Researcher: How does a small protein grip a helical surface where exposed leucines sit among acidic side chains? The target is MazG nucleotide pyrophosphohydrolase from Lactobacillaceae, and the design is a 63-residue minibinder.

Target: MSKVHNLEQDGSNKNLQVDQQTSPQYQAVLQKLRDFRENQGWSKHHNLKDLGLSLDLEAAEVLEIFQWKKEEQPLTKEQRIHLEEELADVLTYTFFMCDQLNLDPAKLVAAKTKINNERSWDN

Starting binder: NNMTPEEKRRAALERIIKQHEGIIAGLKEELKNLSPSDEDRRAWLEEMLRRAKHARETAKSML

The two are predicted to dock like this:
Amino acid sequence: MSKVHNLEQDGSNKNLQVDQQTSPQYQAVLQKLRDFRENQGWSKHHNLKDLGLSLDLEAAEVLEIFQWKKEEQPLTKEQRIHLEEELADVLTYTFFMCDQLNLDPAKLVAAKTKINNERSWDN
Amino acid sequence: NNMTPEEKRRAALERIIKQHEGIIAGLKEELKNLSPSDEDRRAWLEEMLRRAKHARETAKSML
Repeated sequence: MSKVHNLEQDGSNKNLQVDQQTSPQYQAVLQKLRDFRENQGWSKHHNLKDLGLSLDLEAAEVLEIFQWKKEEQPLTKEQRIHLEEELADVLTYTFFMCDQLNLDPAKLVAAKTKINNERSWDN
Repeated sequence: NNMTPEEKRRAALERIIKQHEGIIAGLKEELKNLSPSDEDRRAWLEEMLRRAKHARETAKSML
């Protein structure tokens, strides 16, 4: 059995096992994001703490779309477009943080989902 | 947990509000300690502070 990293202090918990090799599709998107970042002059604020703050605030903008919306109402076309844009922003900052950690975000989620499923059954 | 969906929603919003109160306090402290000559960092922090305050008020409005 091969493990990459132990992400927790207690050896009784399962570790995330994340394949460090990123997919070509993700790399293509990531390169476009890096180019955009450079064109906007944002590299000065590209540390994990600043990225985490930006991620949090983009997630808050997702929530704002629903601020006055009644749950039973479907999204309007304009709300749907706005939601898609804000989700892209959330993913952008998530991808920037993953990039600094040399992680593929889809593989990261798959690894964590596997652990979550095992913990639920161990109940 | 025996919470109703509405109770879970309210608890989540209250947690979001508290988290953003902490973020706001941290941004104010960083601004207080920032060198007067660091104009780019100050501008960025001020925008983040404005956004954090707005996020807090959005969550409060949804309670």

Modeller: It has to cover nonpolar groups while leaving charged ones access to water or a partner. The starting binder lays its second helix along the site, with some help from the first. All structures and binding effects here are computed estimates, untested by experiment.

Researcher: Is the first step, H20->K, R41->D and M48->L, deleterious to binding?

Modeller: Yes, it is predicted to be. Originally, binder H20 hydrogen-bonds to target D56, R41 pairs with target D50, and M48 rests on target L53 and L57. The variant has no reliable pose. Aspartate facing D50 may be repelled, but no mutation is isolated. The starting design remains the current lead.

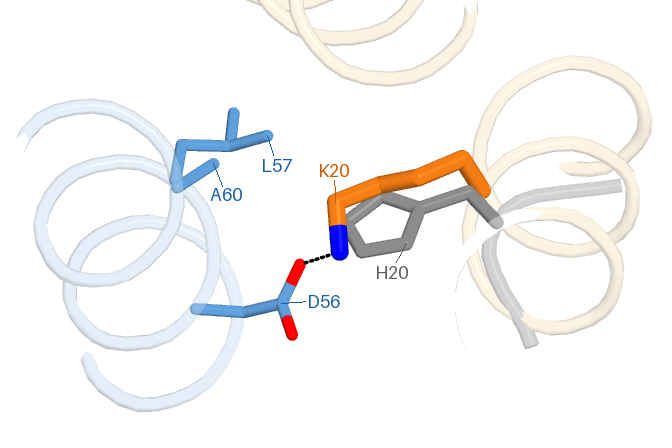
H20->K near target D56, L57 and A60, with the old side chain gray, the new one orange and target residues blue. These views use one predicted model apiece and draw its polar contacts as dashes; only those that persist from model to model count as bonds in the text.

Researcher: Say we introduce M48->K, H54->K, T58->V and K60->A. Gain, loss, or no real change?

Modeller: A predicted gain, and this becomes the current lead. On helix 2, K48 still covers target L53 and L57, plausibly with its hydrocarbon stem. K54 stays against target E64, replacing a hydrogen bond with a salt bridge. V58 keeps the packing on target E64 and Q67, while position 60 has no lasting contact. The charge pair may help, but the credit is shared.

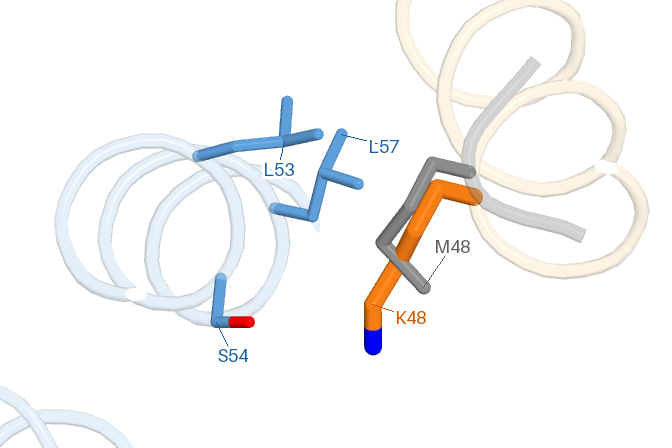
M48->K beside target L53, S54 and L57.

Researcher: Might W44->V with K54->N be expected to bind more poorly?

Modeller: Yes, much poorer binding is expected. In the current lead, W44 lies against target H45, D50 and L53, and K54 pairs with target E64. The variant's placement is uncertain, but valine offers far less surface and asparagine has no charge.

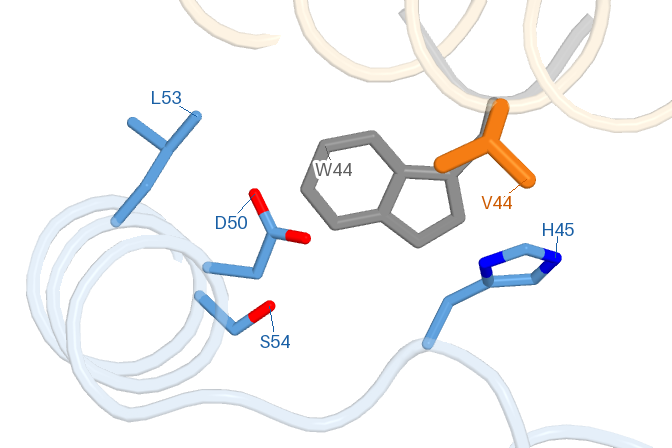
W44->V beside target H45, D50 and L53.

Researcher: True or false: Q19->K, K54->N and V58->I make a weaker binder.

Modeller: True, it is predicted to be weaker. K19, on helix 1, gains a salt bridge to target D56, and I58 extends its packing to target L63. However, N54 only grazes target E64. Losing that pairing may outweigh the additions.

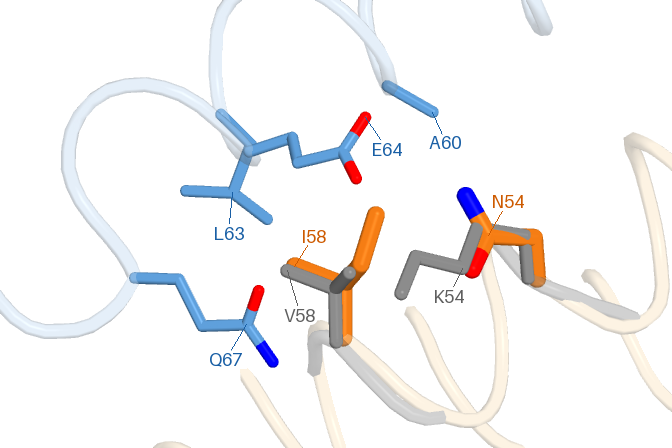
V58->I and K54->N near target L63, E64 and Q67.

Researcher: Is W44->N with M62->N deleterious?

Modeller: Yes, severely so in the prediction. Binder W44 covers the patch around target H45, and M62 meets target L63 and Q67. No dependable pose emerges, but small polar replacements plausibly strip packing from both ends of helix 2.

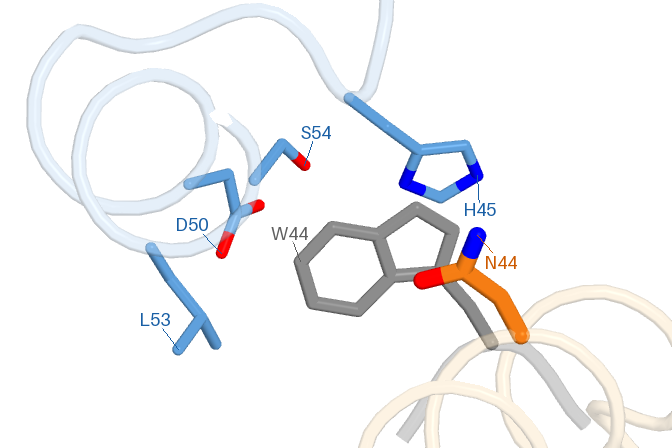
W44->N beside target H45, D50 and L53.

Researcher: Say we make Q19->I, W44->H, V58->I and S61->G. Gain, loss, or no real change?

Modeller: A large predicted loss, with the new contacts unresolved. Histidine is aromatic but may be too small to replace binder W44. Glycine also removes the side chain of binder S61, a residue that hydrogen-bonds to target Q67 and touches target W68, and it may loosen the helix.

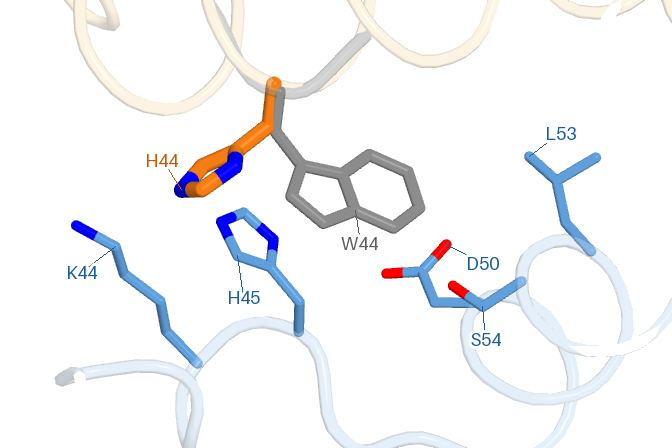
W44->H laid onto the earlier design's pose, near target H45, D50 and L53.

Researcher: Might E6->A, I17->V and Q19->E give poorer binding?

Modeller: No, it should bind better, and these mutations carry forward. All are on helix 1 and none holds a steady contact with the target before or after, so contacts do not explain the gain.

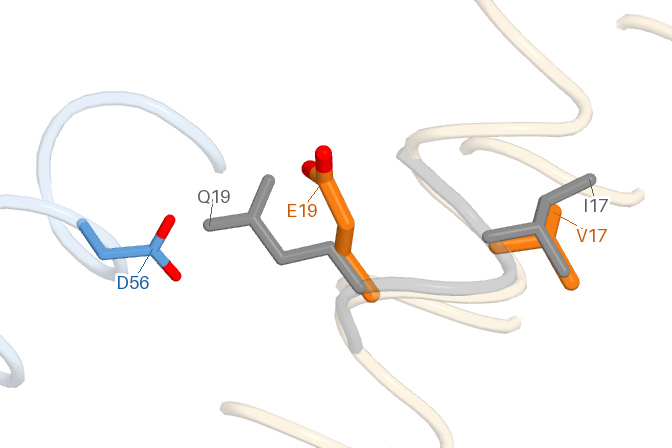
Q19->E and I17->V, shown with target D56.

Researcher: True or false: A11->I, R41->T and L63->N weaken the binder.

Modeller: False, modelled binding is stronger, making this the current lead. Binder R41 gives up a hydrogen bond to target H45 and its salt bridge to target D50. Instead, T41 hydrogen-bonds to target K44, which also gains a salt bridge from binder loop residue D38. Binder positions 11 and 63 stay out of steady contact, so the rearrangement around K44 is a plausible cause.

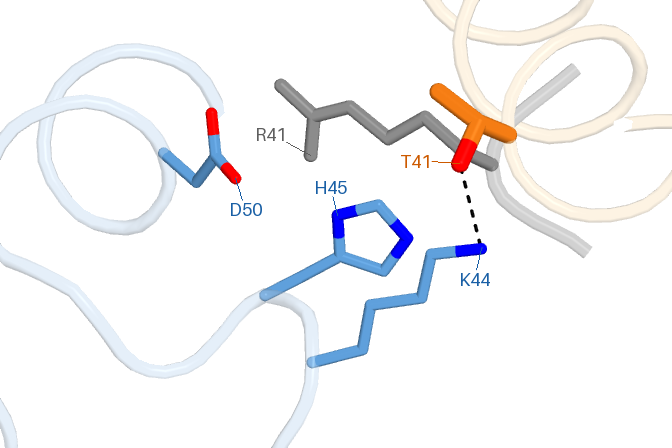
R41->T near target K44, H45 and D50.

Researcher: Is the combination R9->Y, L13->Y, L27->I and A59->P deleterious?

Modeller: Yes, predicted binding falls sharply. Contacts change little: binder position 9 loses a faint touch on target E71, Y13 and P59 brush target L63, and I27 packs more fully on target L53. I suspect the proline, which can disrupt backbone hydrogen bonding in helix 2.

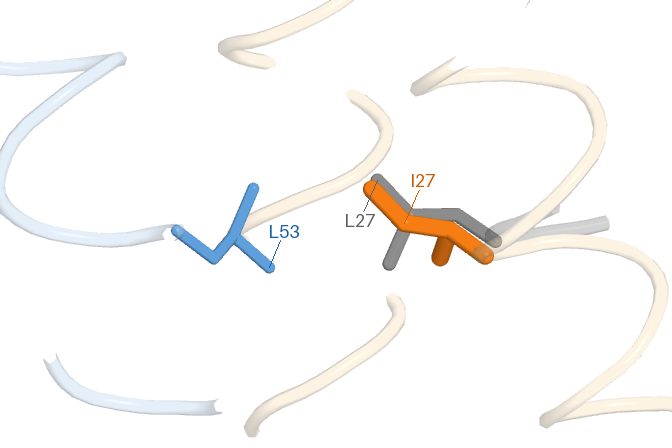
L27->I beside target L53.

Researcher: Say the step is E30->W, K48->F and A59->M. Gain, loss, or no real change?

Modeller: A large computed loss, without a trustworthy pose. Of the original binder residues, only K48 steadily meets the target, at L53 and L57. A rigid ring may fit those leucines less well than a flexible chain, though the other mutations could contribute.

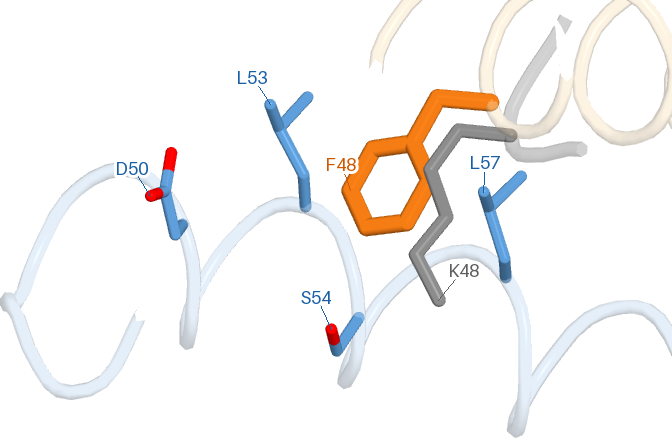
K48->F near target D50, L53 and L57.

Researcher: Might the variant with D38->S, D40->P and S61->P bind more poorly?

Modeller: Yes, far poorer binding is expected, and its pose is uncertain. Serine lacks the charge with which binder D38 pairs with target K44. Prolines replace binder D40, which skims that lysine, and S61, which meets target Q67 and W68. They may distort the ends of helix 2.

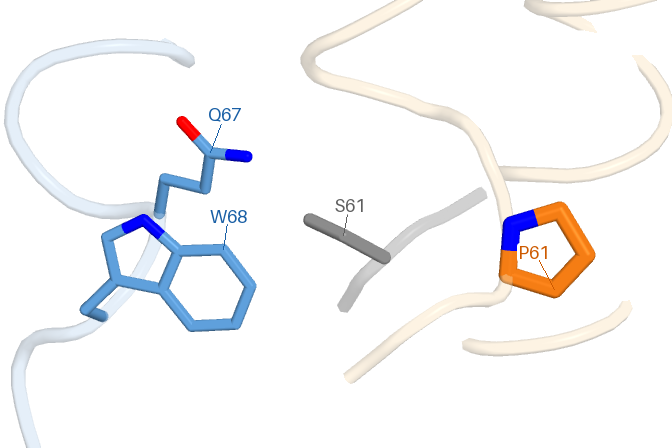
S61->P beside target Q67 and W68.

Researcher: True or false: K8->E with E57->S makes a weaker binder.

Modeller: False, it is predicted to be stronger, and both join the current lead. Neither binder position, 8 on helix 1 or 57 on helix 2, has a lasting target contact in either form, which leaves the gain unexplained.

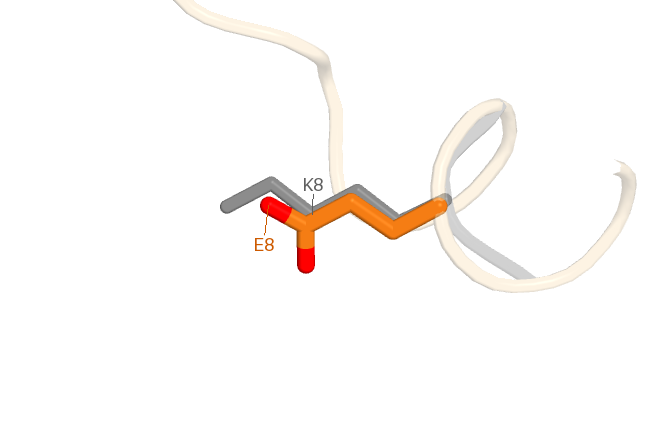
K8->E, with no target residue close enough to be drawn.

Researcher: Is R9->F with R51->I deleterious?

Modeller: Yes, the predicted harm is large. Binder R51 lies on target L57 and forms salt bridges with target E58 and E61. I51 packs against L57 and E61 but cannot pair with the acids. Binder position 9 has no steady contact either way, so the missing charge is the likelier cause.

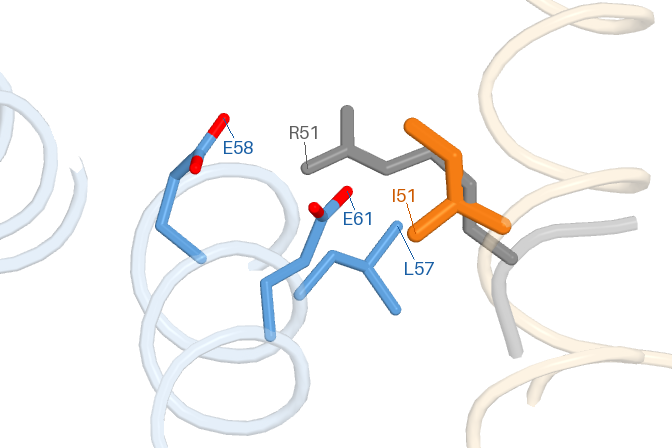
R51->I beside target L57, E58 and E61.

Researcher: Say we introduce E19->K, K48->Q and V58->T. Gain, loss, or no real change?

Modeller: A large predicted loss. Yet binder Q48 still meets target L53 and L57, T58 still meets target E64 and Q67, and K19 adds a salt bridge to target D56. These contacts do not account for the drop.

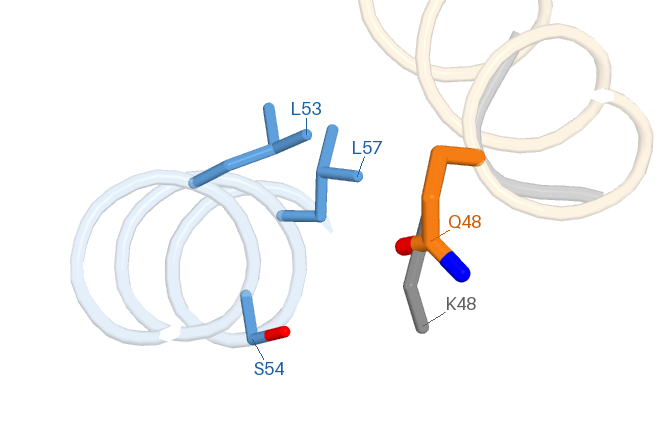
K48->Q beside target L53, S54 and L57.

Researcher: Might E30->Q, D38->N and A52->D give poorer binding?

Modeller: Yes, it should be much poorer, and the variant cannot be placed reliably. In the current lead, E30 brushes target K49, D38 pairs with target K44, and A52 grazes target L57. Removing acids near those lysines and adding one beside a leucine could both be costly.

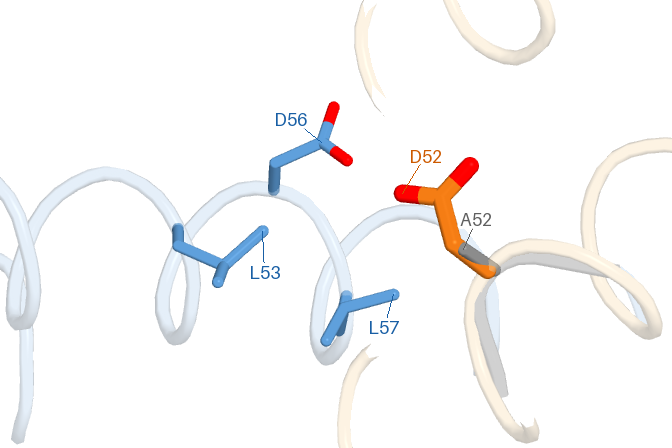
A52->D near target L53, D56 and L57.

Researcher: True or false: I16->G, H20->L, A55->E and M62->T weaken the binder.

Modeller: True, it is predicted to be far weaker, with no settled pose. Leucine cannot reproduce binder H20's hydrogen bond to target D56, and threonine has less reach than M62 toward target L63 and Q67. Binder I16 and A55 only skim target L63 and A60, respectively, but glycine may destabilize helix 1 and glutamate would face an acidic surface.

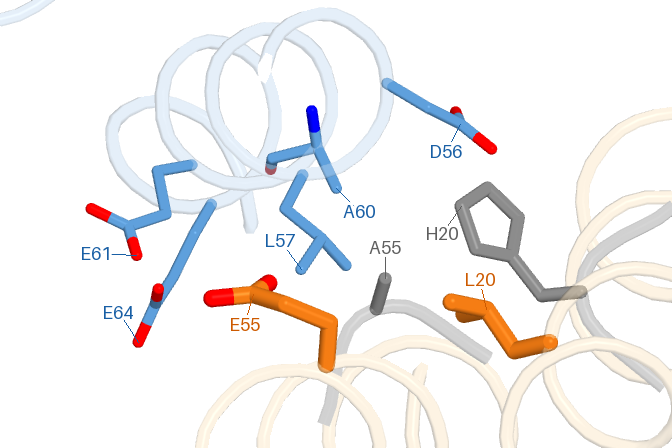
A55->E and H20->L near target D56, A60, E61 and E64.

Researcher: Is T41->W with W44->L deleterious?

Modeller: Yes, strongly, by prediction. Binder L44 keeps only a light touch on target H45, losing target D50 and L53. W41 rests on H45, but the hydrogen bond to target K44 goes, as does binder D38's salt bridge. A tryptophan one turn away apparently cannot compensate.

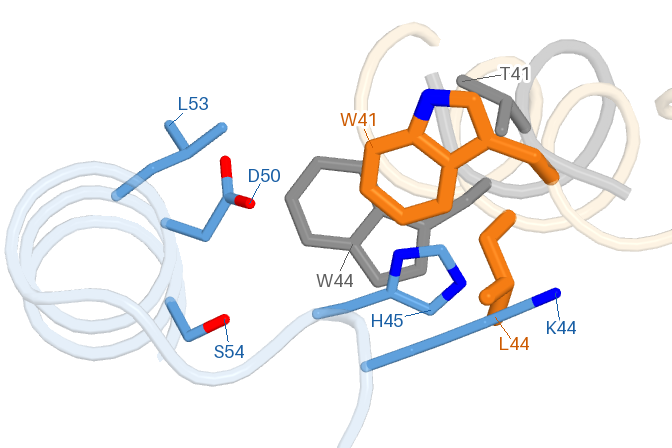
W44->L and T41->W near target K44, H45, D50 and L53.

Researcher: Say we make T41->D, R51->E and A55->R. Gain, loss, or no real change?

Modeller: A large expected loss, with the new contacts uncertain. Binder E51 would put an acid where arginine pairs with target E58 and E61, probably causing repulsion. Binder T41's hydrogen bond to target K44 is also at stake, and R55 may crowd target A60.

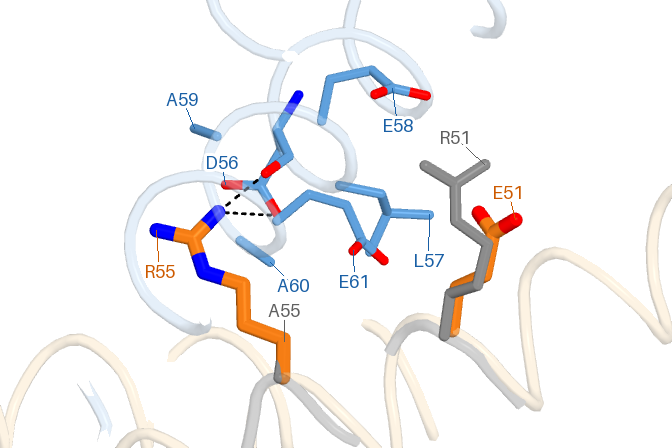
A55->R and R51->E near target L57, E58, A60 and E61.

Researcher: Which design is best overall?

Modeller: The one carrying E6->A, K8->E, A11->I, I17->V, Q19->E, R41->T, M48->K, H54->K, E57->S, T58->V, K60->A and L63->N. It is predicted to bind far better than the start, with a confidently modelled interface.

Final binder: NNMTPAEERRIALERIVKEHEGIIAGLKEELKNLSPSDEDTRAWLEEKLRRAKKARSVAASMN

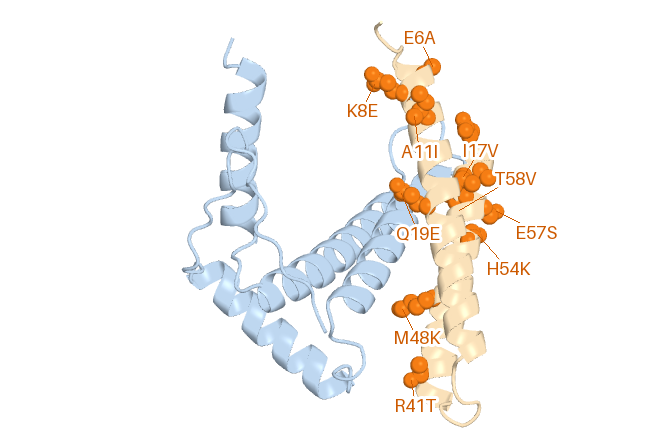
The final complex, with the target pale blue, the binder pale orange and side chains that differ from the start as orange spheres.

Researcher: What does this target want from a binder?

Modeller: The predictions favor a helix combining nonpolar packing with well-placed positive charge, though grouped mutations make each position's role an inference. They favor a large aromatic, binder W44, over target H45, D50 and L53, and lysine's long stem at 48 across target L53 and L57. Binder R51 supplies a cation for target E58 and E61, and K54 one for target E64.

Around these, binder D38 and T41 offer an acid and a hydrogen bond to target K44, and H20 hydrogen-bonds to target D56. Nonpolar V58 and M62 and small polar S61 cover the target's L63, E64, Q67 and W68.

The predictions disfavor designs that shrink binder W44, remove the positive charge at 51 or 54 or the acid at 38, or put proline in helix 2. An added salt bridge is no guarantee either: both variants with binder K19 reach target D56, and both are predicted to bind less well.